Researcher: How does a small helical binder grip a surface that mixes lysines and arginines with exposed tyrosines? The charges need partners, while the rings need cover. The target is a response regulatory domain-containing protein.

Its sequence: MKILIIEDEDNLRKTLATSLEKERFIVEHAPDFQTALSKLNDYDYDCVLLDIMLPDGNGLTLLQELKKMHKKESVIIISAKDSLEDKVYGLDVGADDYLAKPFHLAELHARVKSVIRRKQNEGELKIEVENLKVYPDRHSAFVGEQELTLNRKEFDLLYYFVTNPGRLIHKGTLAEAVWGDCIDQADSYDFIYSQVKNLRKKMKLAGALPEIRAVYGFGYKMCYGNSSTENEK

The starting minibinder: MLTSEELREYYIKEMKEIKEKFEEIYEEYGDDEDFKNEDFKKMQKLIEEFKNKENYSDEEIDKLMDDMDFYLFKVADRKRKYEKNR

Predicted complex (target, then binder):
């Protein structure tokens, strides 16, 4: 879990970072508007702690920019402004929570965990091909209600096929897409054949309607199981 | 979820298709001694085992299917390289 702290006061920023790192969060810092905007353009975070009062801009303007960029980070506003009107306004702009200074670190930790947990339960990406369901965020796949037991490479292969259904894929393209950072042999596709074979077997055993078919000498294709164009050839 | 018998029938069907594809390569290159390497010879042995075997344990059919699939890729890969170099 990665958190961006947007706070210009050094002692508070360091105190927040130290306490969150003890909870095993990865913490990054932005002491001002421009640094925060730069980091949010370049990186994704699970949660943003946003002080409204920044030396070079208004933190609420930064929140508006995040929404224009379609960023999905959870945002907790931290402010010395504690009136009901300020709280309502911050939430209307699109913050997920609001925390008035001064606050206890235990309260901050509880709110951070709450907004992250709520986001994790929403909008999970799912890819479906017939009775096959693939959840890339948690590296899991299902045939009907049965979860497939896949190792990492088997899952990565399946993910590549479900994002390219019906396409004939060269084995070199598969190797680059799934193993691009650790290809262990220049002249051999033996490792691909083994991994795809294991994946095909697991899918068939579970009763998956889509099938990965070999095109010997070239590669593989994911075919629909109930297609009217399925022929014996 | 397939039954054990349905899976067995599926593997036998797949091995028949693999055999047919190898026979196409054999018709074209079976007399070419430069083409027929160790992978080709291994595939011939696997085809002979498949043709002669009348009773399979589940473990035997699984291993034979895996080996036939693997070596048909090896032979088909060789064919593709051989044709480009010729």
């Amino acid at each position: 879990m990665k958190i961006l702290i947007i706070e210009d006061e050094d002692n508070l920023r360091k105190t927040l970072a130290t306490s969150l790192e003890k909870e095993r969060f990865i913490v990054e810092h932005a002491p001002d508007f421009q640094t925060a905007l730069s980091k949010l353009n370049d990186y994704d975070y699970d949660c943003v702690l946003l002080d409204i009062m920044l030396p070079d801009g208004n933190g609420l303007t930064l929140l508006q920019e995040l929404k224009k960029m379609h960023k999905k980070e959870s945002v907790i506003i931290i402010s010395a402004k504690d009136s009901l009107e300020d709280k309502v306004y911050g939430l209307d702009v699109g913050a997920d929570d609001y925390l008035a200074k001064p606050f206890h670190l235990a309260e901050l930790h509880a709110r951070v965990k709450s907004v992250i947990r709520r986001k994790q339960n929403e909008g999970e990406l799912k890819i479906e091909v017939e009775n096959l369901k693939v959840y890339p965020d948690r590296h899991s796949a299902f045939v009907g209600e049965q979860e497939l037991t896949l190792n990492r490479k088997e899952f990565d292969l399946l993910y590549y096929f479900v994002t390219n259904p019906g396409r004939l894929i060269h084995k070199g393209t598969l190797a680059e897409a799934v193993w691009g950072d650790c290809i262990d042999q220049a002249d051999s596709y033996d490792f691909i054949y083994s991994q795809v074979k294991n994946l095909r077997k697991k899918m068939k055993l579970a009763g998956a309607l889509p099938e990965i078919r070999a095109v010997y000498g070239f590669g593989y294709k994911m075919c629909y199981g109930n297609s009217s164009t399925e022929n014996e050839k | 979820m397939l039954t054990s018998e349905e899976l067995r029938e599926y593997y036998i069907k797949e091995m028949k298709e693999i055999k047919e594809k190898f026979e196409e390569i054999y018709e074209e290159y079976g007399d070419d001694e430069d083409f027929k390497n160790e992978d080709f010879k291994k595939m011939q042995k696997l085809i002979e085992e498949f043709k002669n075997k009348e009773n399979y344990s589940d473990e035997e059919i699984d291993k034979l299917m895996d080996d036939m699939d693997f070596y048909l890729f090896k032979v088909a890969d060789r064919k593709r390289k051989y044709e480009k170099n010729r």

Modeller: Every structure and binding effect here is computed, not measured. Residues numbered up to 86 are the binder's, and all higher numbers are the target's. The binder's opening loop and helix 1 lie against a target helix bearing R200, K201, K204 and L205. Binder helix 3 runs past K197, Y193 and D190 and along the loop carrying Y216. Each variant is compared with the incumbent, the best design so far.

Researcher: What does L72→F/D77→S do in helix 3?

Modeller: It is predicted to be deleterious. F72 rests on the target's Y216 as leucine does. S77 hydrogen-bonds to K171 and Y193 but cannot make aspartate's salt bridge with K171. The lost charge may matter, though the substitutions are not separated.

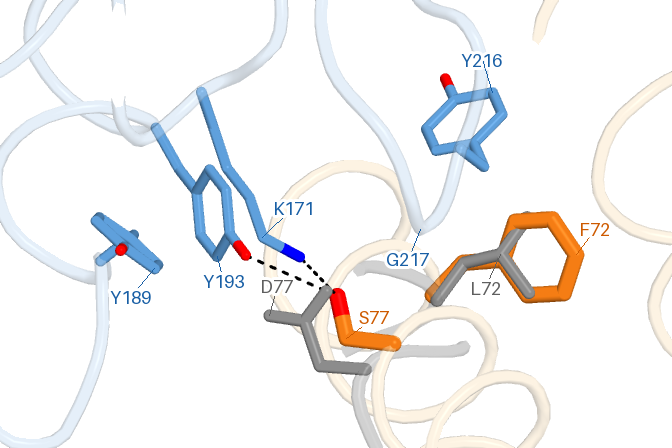
L72→F/D77→S near target K171, Y193 and Y216, with old side chains gray, new ones orange and target residues blue. Throughout, dashed lines are the polar contacts of just the one model drawn; the text goes by what most predictions agree on, which may be fewer bonds.

Researcher: And K21→M/R80→Y?

Modeller: The prediction is neutral, so the starting design stays. In helix 1, methionine covers Y216 much as lysine does. In helix 3, Y80 gives up arginine's hydrogen bond to the G217 backbone and finds no lasting partner, suggesting that this bond is dispensable.

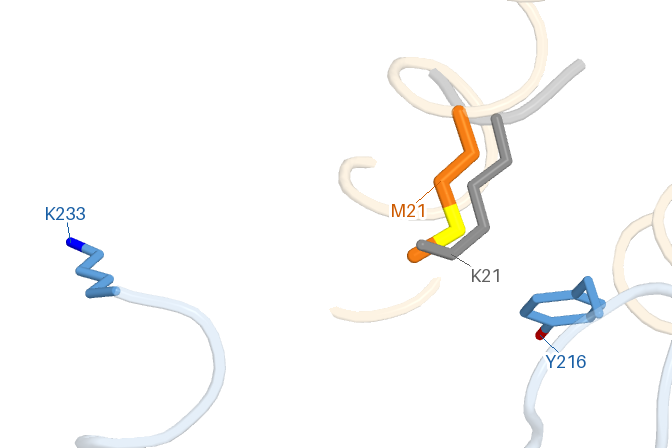
K21→M with target Y216 and K233.

Researcher: How does L7→F/Y10→Q/A76→L fare?

Modeller: It is predicted to be strongly deleterious, with no reliable binding arrangement. In the incumbent, L7 grazes K204 and L205, Y10 lies against K204, and A76 sits against Y216. Losing the ring at 10 or crowding the alanine's spot could be responsible, but I cannot assign blame.

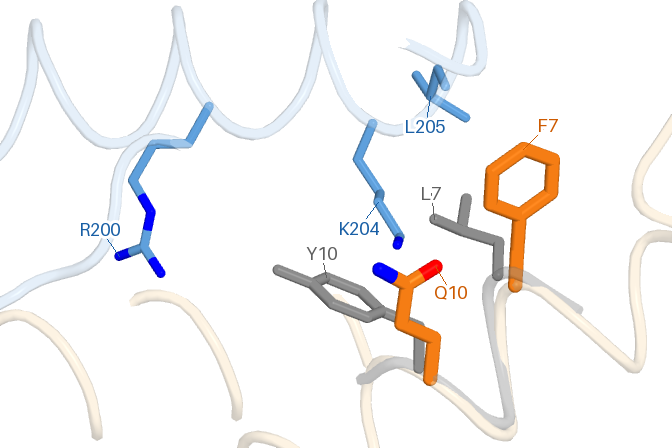
L7→F/Y10→Q laid onto the incumbent's pose, with target R200, K204 and L205.

Researcher: What about L2→I/L7→T/F73→Y?

Modeller: A strongly deleterious effect is predicted, and the binder's placement becomes uncertain. L2 and L7 normally offer nonpolar surface near K204, while F73 nestles among Y193, A214, Y216 and Y220. An added hydroxyl might fit poorly there, or threonine might be too polar at 7.

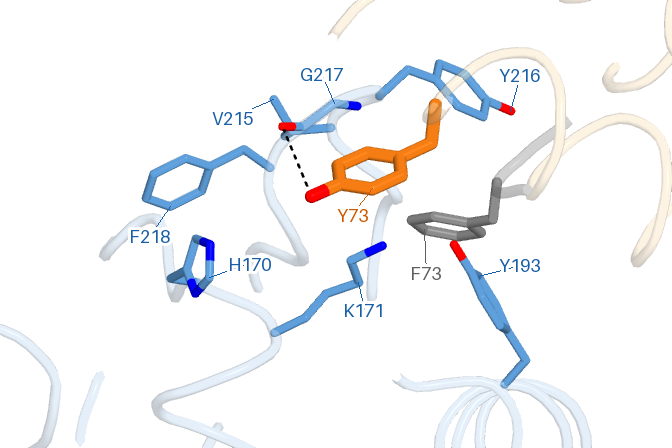
F73→Y with target K171, Y193, Y216 and G217.

Researcher: Take L2→I/K74→N/K81→F.

Modeller: That is predicted to be neutral and is not kept. I2 preserves the backbone hydrogen bond to L205 and the packing on K204, making it an unlikely culprit in the previous variant. N74 loses the salt bridge to D190 without evident net cost, and position 81 has little target contact either way.

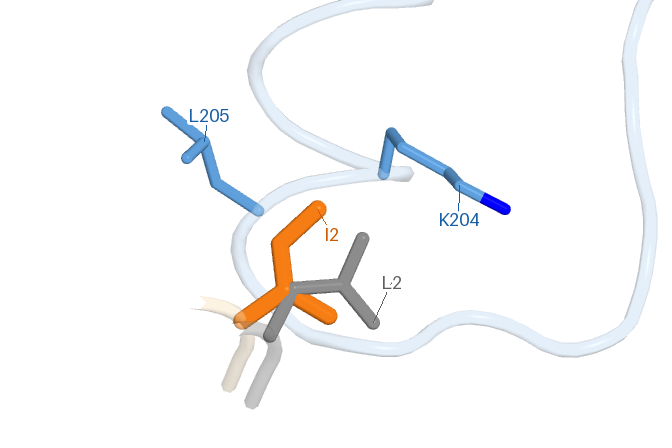
L2→I with target K204 and L205.

Researcher: What happens with L7→V/F70→I/L72→Y?

Modeller: The variant is predicted to be strongly deleterious, and no trustworthy pose emerges. The incumbent's F70 covers D190 and Y193, and L72 touches Y216. Valine and isoleucine branch close to the backbone, which could cost both reach and helix stability.

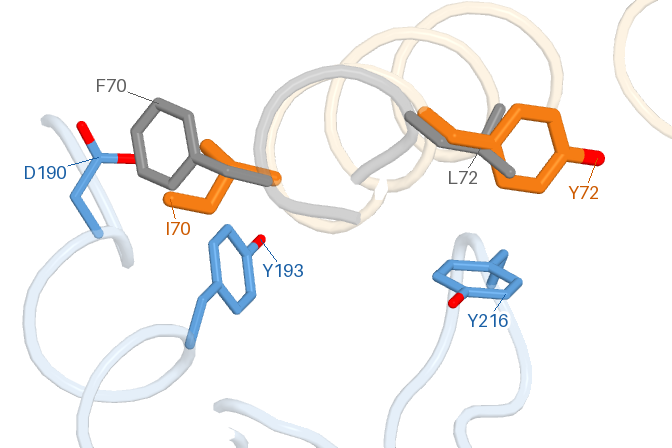
F70→I/L72→Y with target D190, Y193 and Y216.

Researcher: And F73→M/R80→L?

Modeller: This pair is predicted to be deleterious. M73 still meets the target's tyrosines but loses A214, and L80 leans on G217 instead of hydrogen-bonding to it. Further away, the D66 salt bridge to K197 and M1's contacts disappear. A flexible chain at 73 may seat the helix less well than a ring.

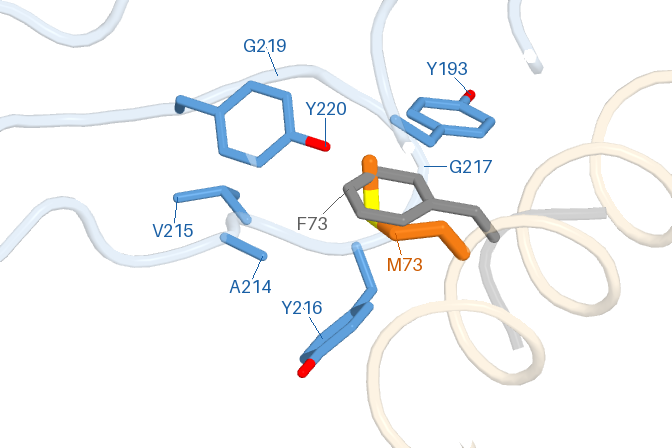
F73→M with target Y193, A214, Y216 and Y220.

Researcher: What does L7→F/F70→M give?

Modeller: It is predicted to be beneficial and becomes the incumbent. Where leucine only grazes the target, F7 packs against K201, K204 and L205. Lysine's long hydrocarbon stem makes a good surface for a ring. M70 keeps phenylalanine's contacts with D190 and Y193. The new packing suggests F7 contributes, although neither substitution is isolated. Its earlier appearance in a deleterious variant shows how companions can obscure a substitution's effect.

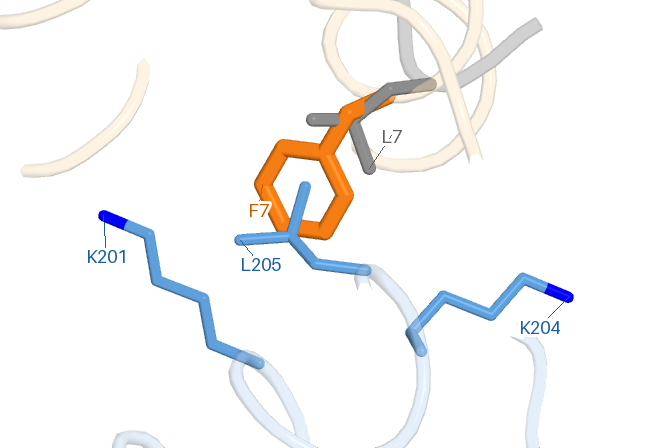
L7→F with target K201, K204 and L205.

Researcher: From there, what about L2→F/F7→R/D77→P?

Modeller: The predicted effect is strongly deleterious, leaving no dependable pose. Arginine brings positive charge to the lysines that F7 covers, and proline both removes the K171 salt bridge and tends to break helices. Either could suffice, so the larger side chain at 2 cannot be judged.

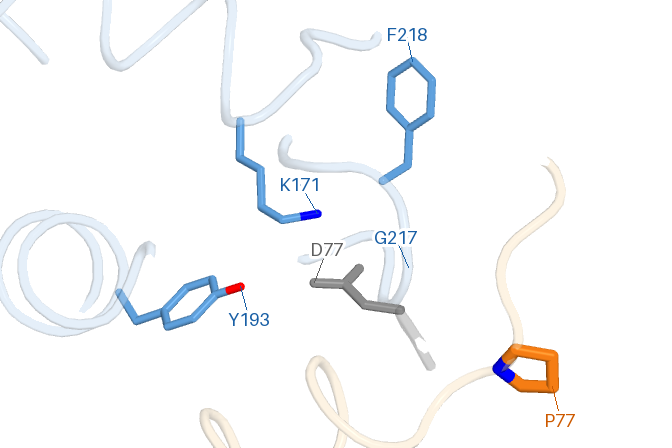
D77→P laid onto the incumbent's pose, with target K171, Y193 and G217.

Researcher: How about E14→S/F73→I?

Modeller: That too is predicted to be strongly deleterious, and the complex is poorly defined. In the incumbent, E14 in helix 1 pairs with R200 and R213, while F73 fits between Y193, Y216 and Y220. Serine lacks the charge and isoleucine the flat face, so both helices may lose their hold.

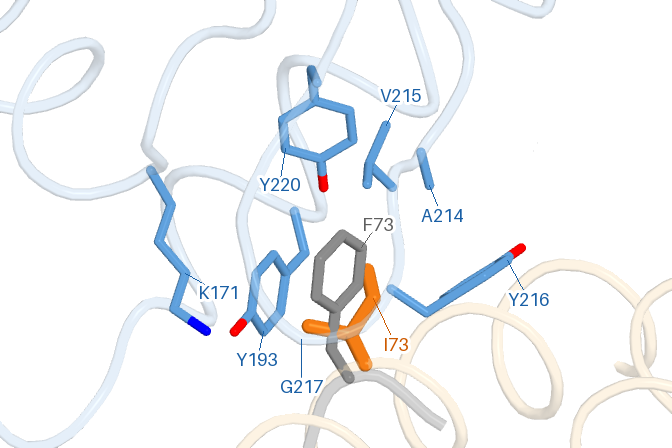
F73→I with target Y193, A214, Y216 and Y220.

Researcher: And K74→V/D77→K?

Modeller: It is predicted to be strongly deleterious, with no credible placement. The substitutions remove the charge partners of D190 and K171. Since K74→N is tolerated in an earlier variant, I suspect the lysine at 77, which would face another positive charge in K171.

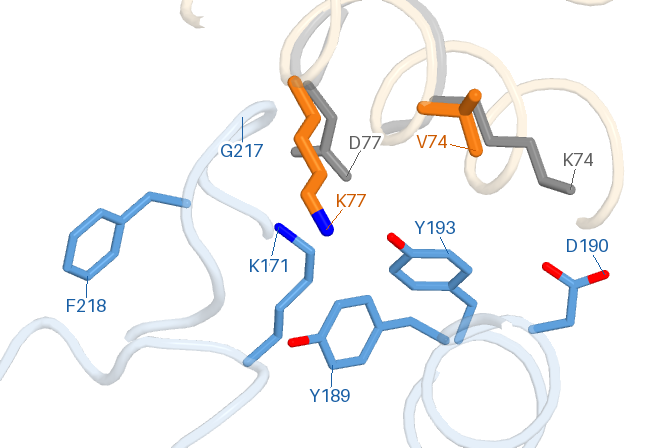
K74→V/D77→K laid onto the incumbent's pose, with target K171, D190 and Y193.

Researcher: What comes of L2→E/D66→E/R80→L?

Modeller: A neutral result is predicted, and the incumbent stands. E66 in helix 3 keeps the K197 salt bridge and adds a hydrogen bond to S194. E2 loses leucine's hold on K204 and L205, L80 again trades a hydrogen bond for packing, and D69 parts from R200. Gains and losses may cancel. The tolerance of L80 here points toward M73 as the earlier liability.

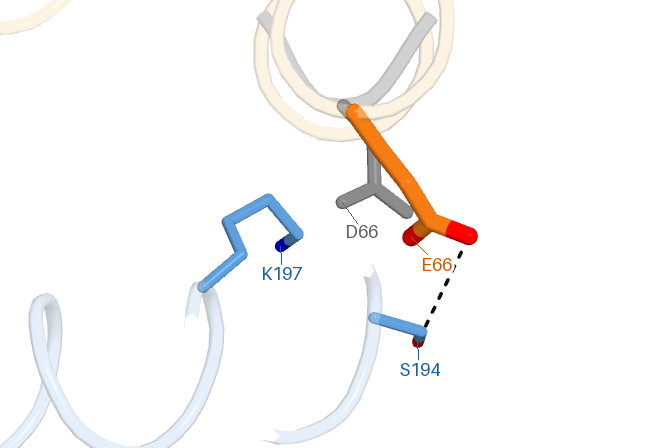
D66→E with target S194 and K197.

Researcher: How does F7→Y/D77→G compare?

Modeller: It is predicted to be deleterious. Y7 retains K201 and L205 but loses K204, and glycine has no side chain to offer K171. The L2 backbone bond and the D69 bridge to R200 also go. Every variant replacing D77 has fared worse, which suggests its charge matters, though it is never changed alone.

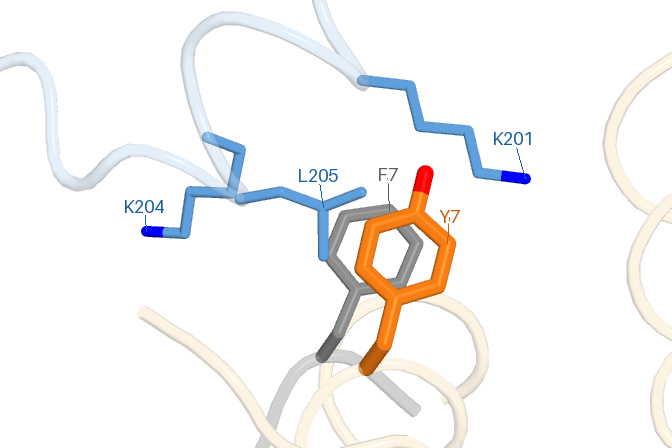
F7→Y with target K201, K204 and L205.

Researcher: And M1→E/M70→F/F73→G?

Modeller: The prediction is strongly deleterious. E1 only brushes Q146 and A206, which methionine packs against, and G73 leaves the space between the tyrosines largely empty. E14 also loses R200. F70 restores the starting residue and the same contacts, so the missing ring at 73 is my main suspect.

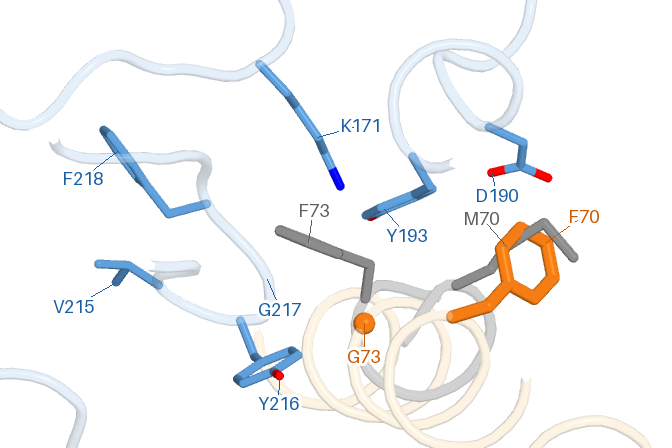
M70→F/F73→G with target D190, Y193 and Y216.

Researcher: What about Y10→W/D62→N/F73→H?

Modeller: This variant is predicted to be beneficial and takes over as incumbent. The broader ring of W10 covers K201 as well as K204. N62 in helix 3 replaces salt bridges to K197 and K201 with a hydrogen bond to K201, while D66 gains a bridge to that lysine. H73 touches less of the target than phenylalanine, but stays among the tyrosines and hydrogen-bonds to Y220. A compact, polar ring may suit that spot, although the credit belongs to the set.

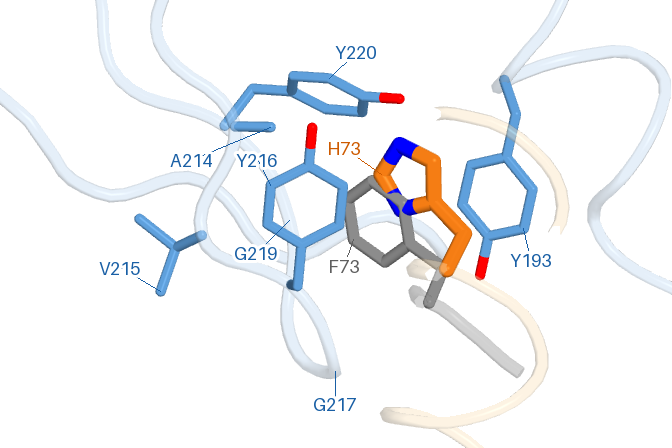
F73→H with target Y193, Y216 and Y220.

Researcher: What is the effect of M1→G/K13→Y?

Modeller: It is predicted to be strongly deleterious. In the incumbent, M1 packs on L205 and makes a backbone hydrogen bond to A206, whereas glycine merely skims them. Position 13 in helix 1 has little target contact before or after. The chain's end may lose its mooring, but these contacts hardly explain so large an effect.

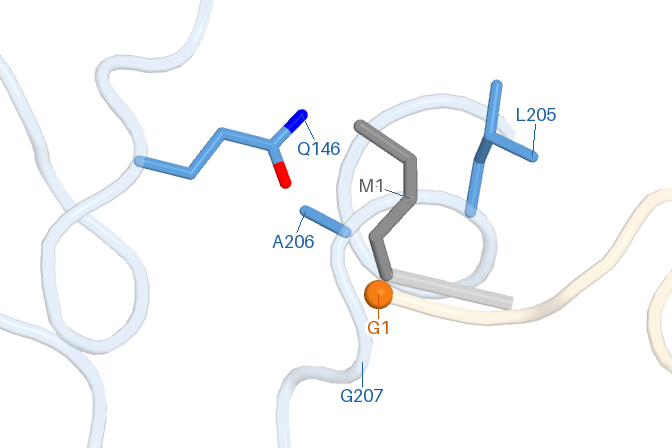
M1→G with target Q146, L205 and A206.

Researcher: And K53→Y/M65→Y/K81→E?

Modeller: The set is predicted to be beneficial, making it the new incumbent. In helix 3, M65 scarcely reaches K201, but Y65 lies against K197 and K201 and hydrogen-bonds to R200. Tyrosine offers both a ring for the stems and a hydroxyl for a charged tip. Positions 53, in helix 2, and 81 have no lasting target contact, so Y65 is the likeliest cause, though removing lysines may also help near this basic surface.

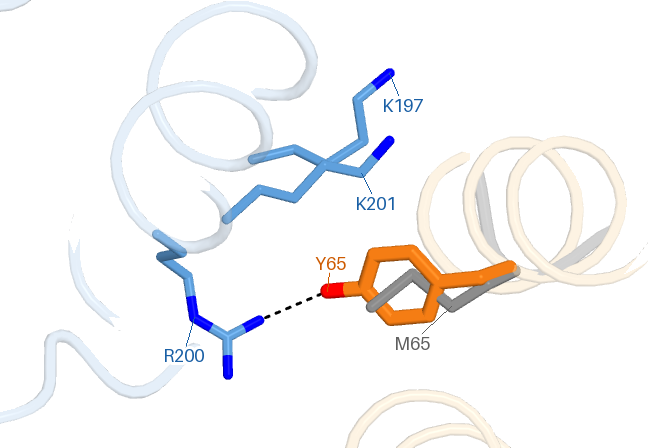
M65→Y with target K197, R200 and K201.

Researcher: How does M1→K/K21→W/D69→M fare?

Modeller: A strongly deleterious outcome is predicted, without a reliable pose. In the incumbent, M1 rests on L205, K21 has no stable target partner, and D69 in helix 3 hydrogen-bonds to Y216. Methionine at 69 would forfeit that bond and an acidic charge near R200, but the other substitutions could also contribute.

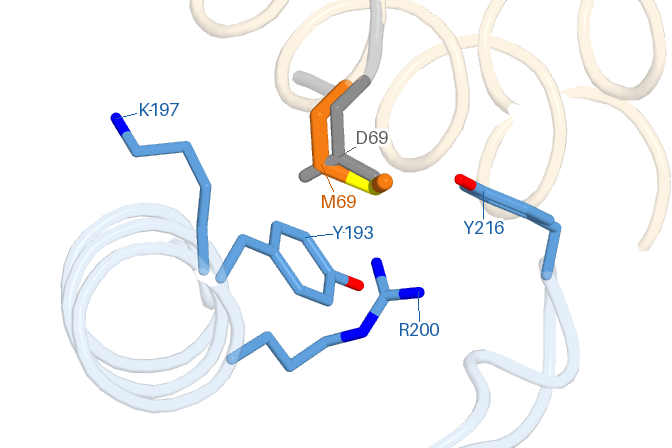
D69→M laid onto the incumbent's pose, with target K197, R200 and Y216.

Researcher: Which design is best overall?

Modeller: The one carrying L7→F/Y10→W/K53→Y/D62→N/M65→Y/F70→M/F73→H/K81→E. It is predicted to be far better than the start, with a confidently modelled interface.

Its sequence: MLTSEEFREWYIKEMKEIKEKFEEIYEEYGDDEDFKNEDFKKMQKLIEEFKNYENYSDEEINKLYDDMDMYLHKVADRKREYEKNR

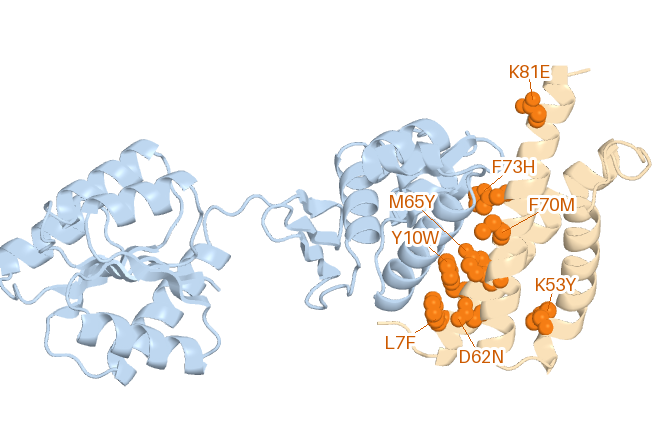
The final complex, with the target pale blue, the binder pale orange and side chains that differ from the start as orange spheres.

Researcher: So what does this target want from a binder?

Modeller: The predictions favor aromatic cover for its lysine stems: F7 and W10 over K201 and K204, and Y65 over K197 and K201. They favor acidic partners for its charged tips, with E14 at R200 and R213, D66 or a glutamate at K197, and D77 at K171. Among its tyrosines, they favor histidine or phenylalanine at 73, supported by M70 on Y193 and by L72, A76 and the hydrogen-bonding D69 at Y216. Methionine at 1 appears worth keeping beside L205, while 2, 74, 80 and 81 look more forgiving.

They argue against a non-aromatic residue or tyrosine at 73, small branched or positive side chains at 7, and any loss of the acid at 77. Because the substitutions all come in groups, each of these preferences remains an inference.